How can an antibody hold a surface where charged side chains crowd around a small nonpolar patch? This site, on a winged helix-turn-helix domain-containing protein from Halobacteria, sets acidic residues and an arginine beside a helical threonine, tryptophan and isoleucine. Covering nonpolar surface is generally favorable, but stripping water from a charge carries a cost.

The target sequence is: MKQRHSASWMEQLDDRILEHLDEEPWSSVSVMASRSCFRASKARIRERCQMLARAGLIAPVHHDMYEITTWGIRYLEGEIDADHQPRPVA

The starting antibody Fv is: VH: EVQLVESGGGLVQPGRSLRLSCTASGFTFQDHEMDWVRQAPGKGLEWVAEIIRRGNNIHTEYAESVKGRFTISRDDSKSIVYLQMNSLRTEDTALYYCTRIYRQAIGNGLVDLDYVWGKGTTVTVSS VL: DIQMTQSPSSVSASVGDRVTITCRASQSVKRLLNWYQQKPGKAPKLLIYKASRLASGVPSRFSGSGSGTDFTLTISSLQPEDFASYFCQQDFKLKYTFGGGTKVEME

A model of the two together, with the target as the first chain:
Amino acid sequence: MKQRHSASWMEQLDDRILEHLDEEPWSSVSVMASRSCFRASKARIRERCQMLARAGLIAPVHHDMYEITTWGIRYLEGEIDADHQPRPVA
Amino acid sequence: EVQLVESGGGLVQPGRSLRLSCTASGFTFQDHEMDWVRQAPGKGLEWVAEIIRRGNNIHTEYAESVKGRFTISRDDSKSIVYLQMNSLRTEDTALYYCTRIYRQAIGNGLVDLDYVWGKGTTVTVSS
Amino acid sequence: DIQMTQSPSSVSASVGDRVTITCRASQSVKRLLNWYQQKPGKAPKLLIYKASRLASGVPSRFSGSGSGTDFTLTISSLQPEDFASYFCQQDFKLKYTFGGGTKVEME
């Protein structure tokens, strides 16, 4: 099992979001916020989803719903370095 | 619209060199991978090399069959990707495609972006 | 490298037939498996990505299934324009690889 190579802008919540979207084909910020395992507010999860989307690890599908991208799956499996993705911050 | 045009193919003898060019147009951003894929006559597709630009980082990879002989490079100011092919062998004979693979089902603002392939350039290595 | 084994190598079929093509990876590629259609003299065209998602503009008679190592492309009712070669491609590793192809021919 390869270790993940996170980027400096990433937080632990980001991995939880990516793992959730890897298991659930589509999921929304509202669904994630309703789950106690995330332990994060709706606003916080929305912020992280926007960051992850700018980095190309997830993609918006419809309204506040997202799916994991090929690059997101590769990140979870340790096949890429997230620092090599587009930077989501200025 | 994104458009890829390959050039530089031809007939050469084994052991010689060729440089293929792939001119890209319609690009609105630079953070995409570019690949060379070849197809021998009557055969399947074989990935050859890739060059990926992510921000300031450049990453290249090669198929084992060409490693050490082929070099992929990129001139972003001209939107050109090159494949320098040295020590050519008869088994390198193929139609060489330049391709950009972009895998967003519903991407930037709900625009569905697809894979882009050029028409290819033919390389024949024959004595 | 991940080897992709595709079967059958060719299929003789008639318009209206159901055609099934399989692809096996030498190690898990999760859902990162694409299917392409290629007609003679043309560049490959993406049909299916992430094992089961239809690419834009692809008719619903095409479907994909599978995950891990075993994948299937199905054409539910073959049309005249579907006589072509089909290739699977793993997209899990950056060094992606293709299956050997399946030629679908008119009987």

All structures and binding changes here are computed predictions, not observations. Binder residues are marked VH or VL, and unmarked residues belong to the target. Numbering is sequential along each chain. Each variant is built on and compared with the baseline, the best design so far.

We begin with VL K93→Y. The lysine rests against target E79 and forms a salt bridge with it, while lying near the like charge of K2. As a result of the mutation, predicted affinity is lost. No reliable binding arrangement emerges, so we can only infer that a rigid ring suits this spot less than a flexible cation.

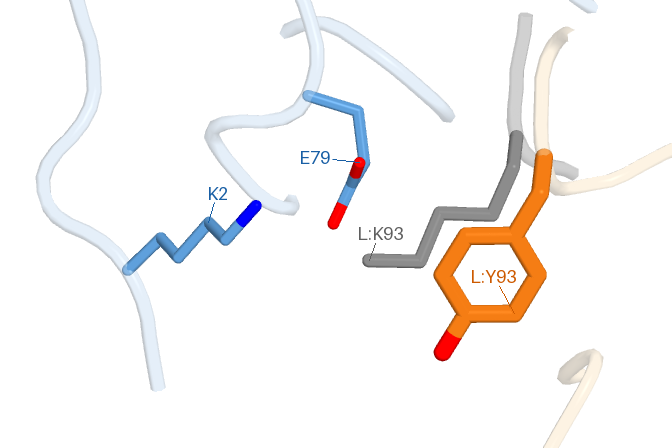
VL K93→Y near target K2 and E79, with the old side chain gray, the new one orange and target residues blue. In every panel, a dashed line is a polar contact in that particular model; a bond that most other predictions lack is treated as absent in the text.

VL L94→W enlarges a leucine that lies against W71, R74 and I80. With it applied, binding is expected to be reduced. The complex is not modelled with confidence; perhaps the indole is too large for this space.

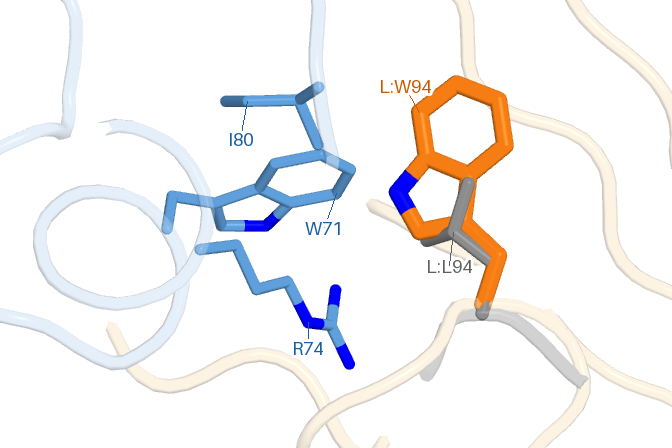
VL L94→W with target W71, R74 and I80.

Next comes VL K30→G + VL R53→Q + VL F92→Y. The lysine bridges to D22 and E77 and touches I73, while the arginine pairs with E67 and leans on W26. The phenylalanine covers E77 and E79, its backbone hydrogen bonded to R74. For predicted binding, the combination is harmful. Its geometry is uncertain, and although removing cations from an acidic surface is a plausible cause, no mutation is isolated.

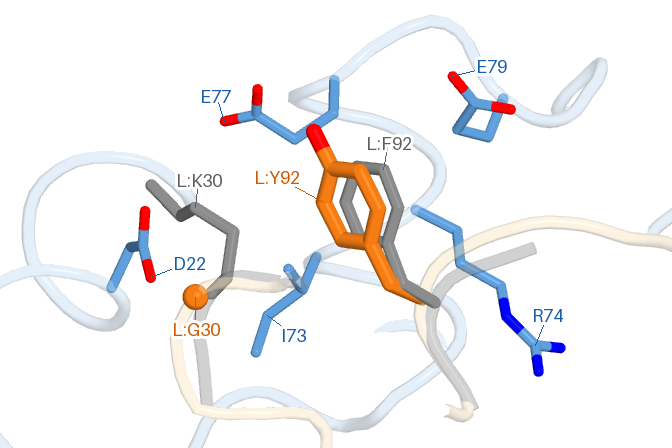
VL F92→Y + VL K30→G laid onto the baseline pose, with target D22, I73, R74, E77 and E79.

In VH I52→L + VH A105→H + VL L32→E, the original isoleucine grazes W71, the alanine has no lasting contact, and the leucine sits on T70 and I73. Introducing these mutations decreases predicted affinity and leaves the placement unresolved. A carboxylate on the nonpolar patch may be costly, though the VH changes could contribute.

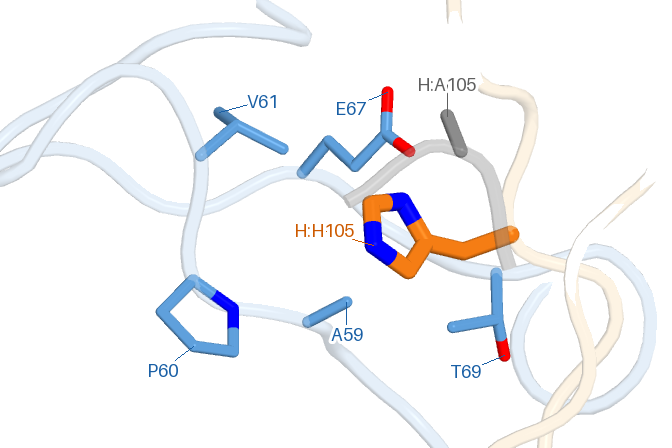
VH A105→H with target A59, P60, V61, E67 and T69.

VL R31→N replaces an arginine that holds D22 by a salt bridge and a hydrogen bond to its backbone. As a result, computed affinity is essentially neither gained nor lost, and the baseline stays. The binder shifts, and the asparagine just brushes I73. The pairing with D22 therefore seems dispensable at this position.

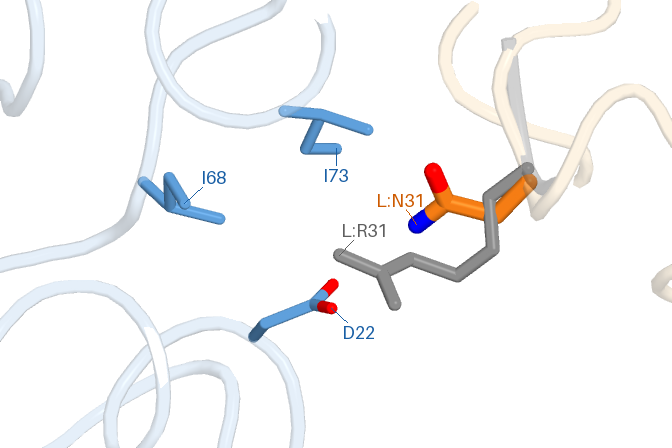
VL R31→N with target D22, I68 and I73.

VH L110→V shortens a CDR-H3 residue that skims P60 and V61. With it applied, modelled binding is roughly maintained, and leucine is kept. The valine makes no persistent contact, suggesting that the original touch contributes little.

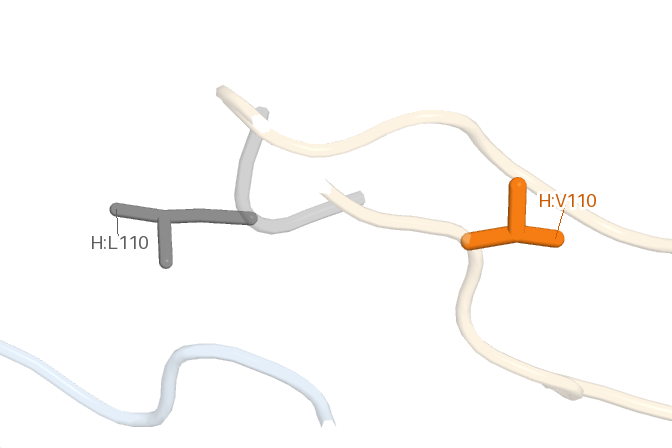
VH L110→V, with the old binder laid onto the new pose.

VH I106→F alters a residue in the same loop that has no stable target partner. For predicted binding, it is inconsequential, and it is not adopted. The ring finds no partner either, which may explain the result, and elsewhere VH R54 comes away from W71.

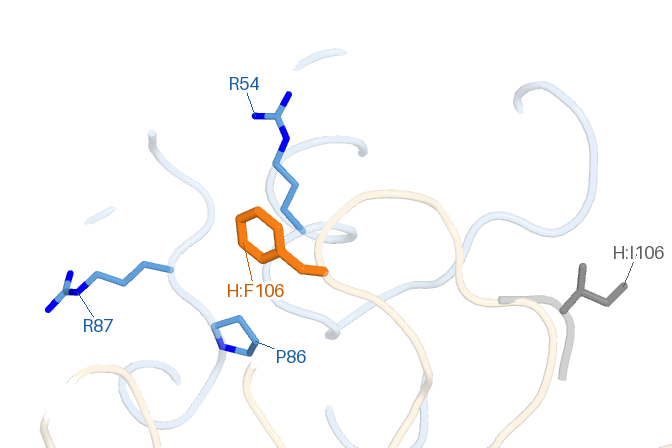
VH I106→F with target R54, P86 and R87, the old binder laid onto the new pose.

VL D91→T changes a CDR-L3 aspartate that engages R74 through both a salt bridge and a backbone hydrogen bond. Introducing it decreases computed affinity, with no dependable structure to inspect. One reading is that threonine gives up the charge pairing and, in this setting, offers nothing in return.

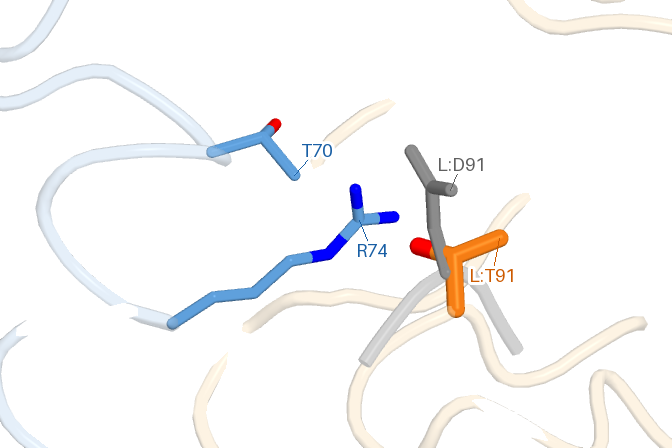
VL D91→T with target T70 and R74.

Now consider VH R103→K + VH I106→W + VL K93→W. The arginine contacts T70, the isoleucine is unengaged, and the lysine pairs with E79. As a result of these mutations, predicted affinity is lost, and the binding mode is unclear. This fits the earlier difficulty with a ring at VL 93 without proving that position responsible.

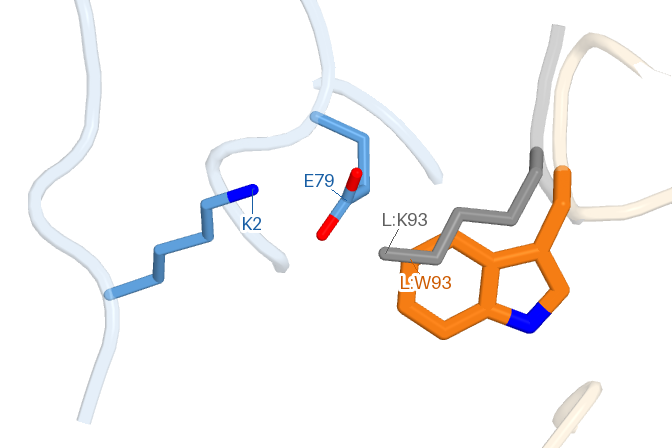
VL K93→W with target K2 and E79.

VH I52→M + VL L32→V + VL K50→D changes the isoleucine at the edge of W71, the leucine on T70 and I73, and a CDR-L2 lysine that bonds to E67 and the I68 backbone. With these applied, binding is expected to be reduced. The new contacts cannot be trusted, but aspartate could repel E67, and valine might cover the patch less fully.

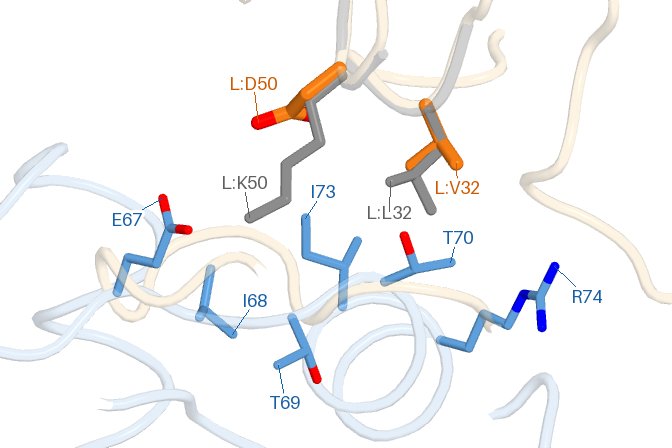
VL K50→D + VL L32→V laid onto the baseline pose, with target E67, I68, T70 and I73.

VL F92→R puts a cation in place of the ring lying across E77 and E79. For modelled binding, it is harmful, and no convincing complex forms. Despite the neighboring acids, this position may need nonpolar contact with the carbon stems of the glutamates.

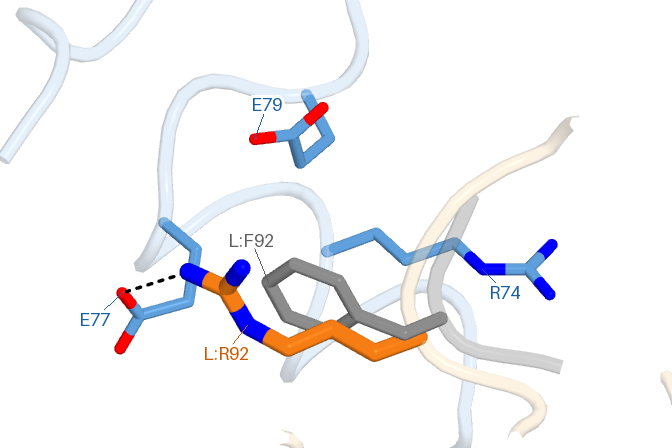
VL F92→R with target R74, E77 and E79.

The baseline is still the starting design when VH V111→G removes a CDR-H3 side chain with no regular target contact. Introducing it increases predicted affinity, and the variant becomes the baseline. Glycine makes no steady contact itself, but the binder shifts: neighboring VH D112 now meets T69 and hydrogen bonds to the T70 backbone, while VH R54 leaves W71. Glycine's backbone freedom probably lets the loop settle against the target.

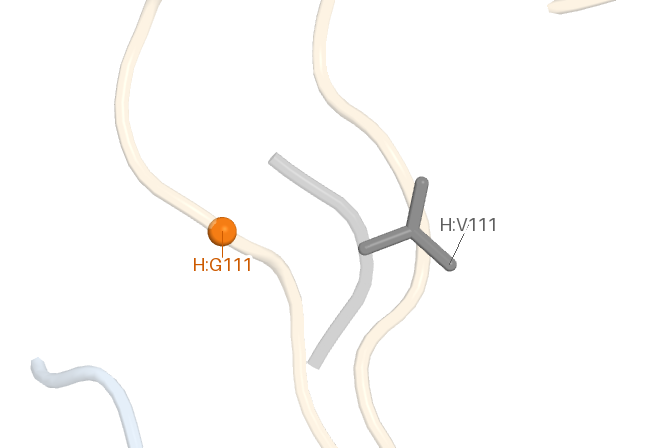
VH V111→G, with the old binder laid onto the new pose.

VL F92→L again replaces the ring over E77 and E79. As a result, a great deal of predicted affinity is gained, and the mutation joins the baseline. Leucine still touches both glutamates, the backbone hydrogen bond to R74 is no longer seen, and VL L94 regains contact with R74. A smaller nonpolar side chain may let CDR-L3 seat more comfortably.

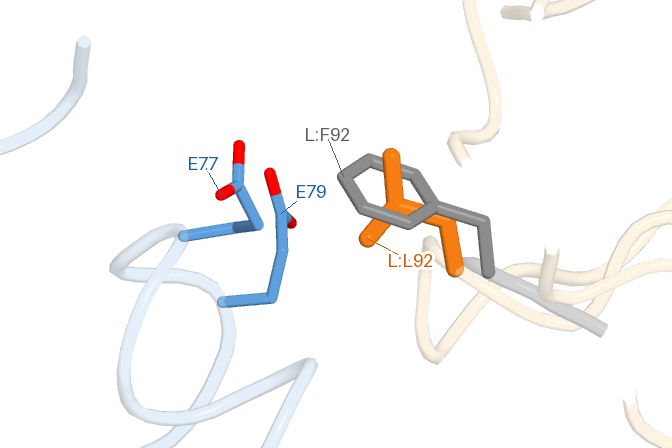
VL F92→L with target E77 and E79.

VH I106→W enlarges an isoleucine that, in this baseline, lightly brushes P60. With it applied, computed binding is reduced, so isoleucine stays. Tryptophan lies more fully against P60, so the contacts do not explain the loss.

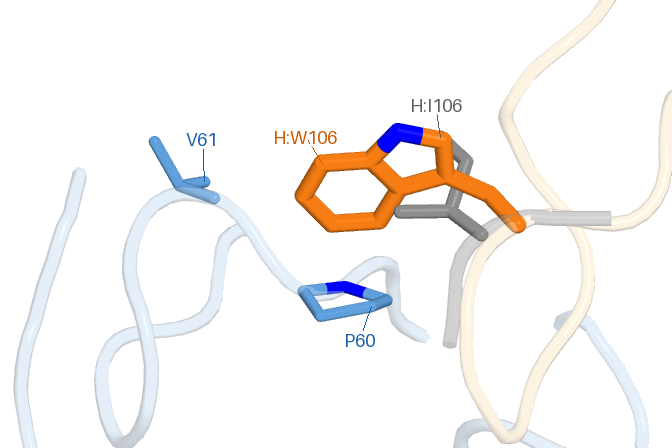
VH I106→W with target P60 and V61.

In VH N56→R + VH A105→V + VL D91→V, neither original VH residue holds the target, while the aspartate pairs with R74. For predicted binding, the set is beneficial, and all three mutations enter the baseline. The new VH residues remain unengaged, and VL V91 keeps the backbone hydrogen bond to R74 without the salt bridge. VL Y96 takes over from VL L94 against R74, and VL R53 regains W26. Meanwhile VH L113 leaves T70, and VL K93 loses its salt bridge to E79.

Repacking around R74 may repay the lost charge pairs. Valine resembles the earlier threonine in shape but lacks its hydroxyl; since the baseline and accompanying mutations also differ, we cannot credit valine alone.

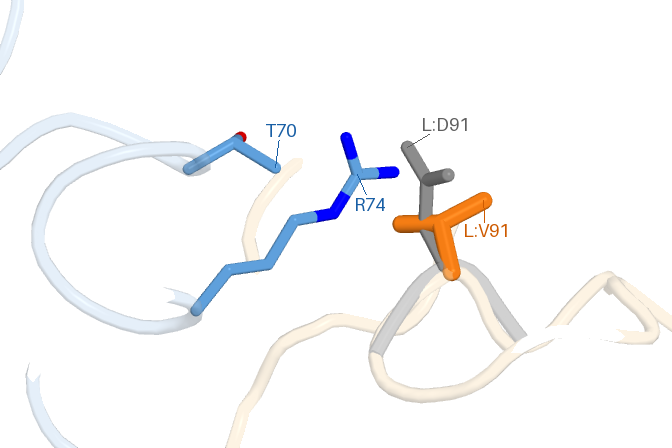
VL D91→V with target T70 and R74.

VL L32→N swaps the CDR-L1 leucine on T70 and I73 for an amide of similar size. Introducing it sharply decreases predicted affinity, and it is discarded. No reliable arrangement remains, but this single mutation suggests that the patch needs nonpolar cover, consistent with both earlier combinations that replace this leucine.

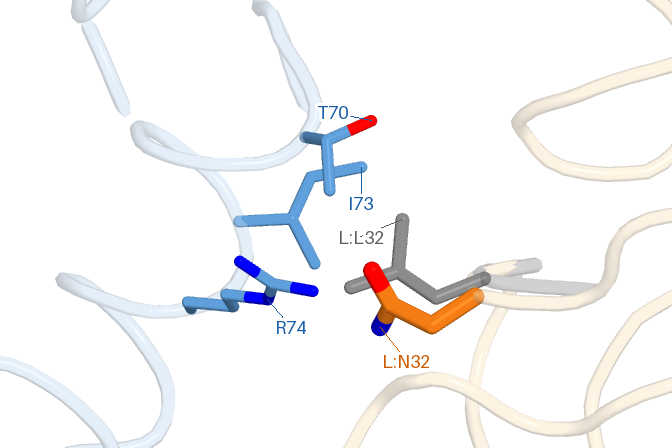
VL L32→N laid onto the baseline pose, with target T70, I73 and R74.

The best design overall carries VH N56→R + VH A105→V + VH V111→G + VL D91→V + VL F92→L. Its interface is confidently modelled, and it is predicted to bind far better than the start.

Its sequence is: VH: EVQLVESGGGLVQPGRSLRLSCTASGFTFQDHEMDWVRQAPGKGLEWVAEIIRRGRNIHTEYAESVKGRFTISRDDSKSIVYLQMNSLRTEDTALYYCTRIYRQVIGNGLGDLDYVWGKGTTVTVSS VL: DIQMTQSPSSVSASVGDRVTITCRASQSVKRLLNWYQQKPGKAPKLLIYKASRLASGVPSRFSGSGSGTDFTLTISSLQPEDFASYFCQQVLKLKYTFGGGTKVEME

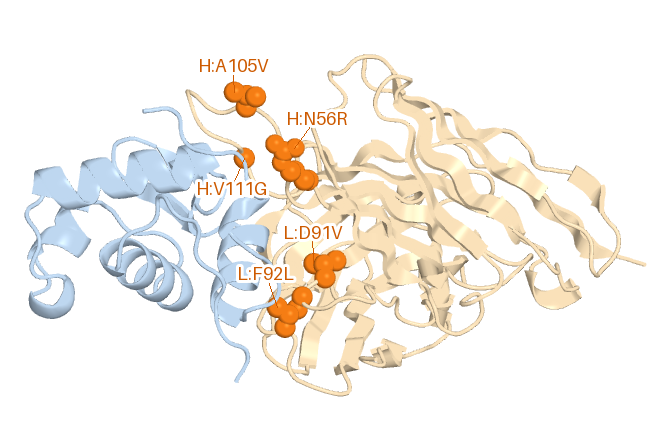
The final complex, with the target pale blue, the binder pale orange and side chains that differ from the start as orange spheres.

What does this target want? The predictions favor leucine at VL 32 over T70 and I73, and leucine at VL 92 against E77 and E79. Around them, cations meet the acids: VL K30 at D22 and E77, and VL K50 and VL R53 at E67, although none of these is tested alone. R74 is held by the VL V91 backbone, the VL Y96 ring and a salt bridge from VH E33. In CDR-H3, glycine is favored at VH 111, with VH D112 bonding to T70 and VH I101, VH R103 and VH L113 gathered around W71.

The predictions argue against polar side chains at VL 32, arginine at VL 92, aromatic rings at VL 93, and tryptophan at VL 94 or VH 106. On this charged surface, they favor moderate nonpolar side chains and a pliable loop, even at the price of an occasional salt bridge.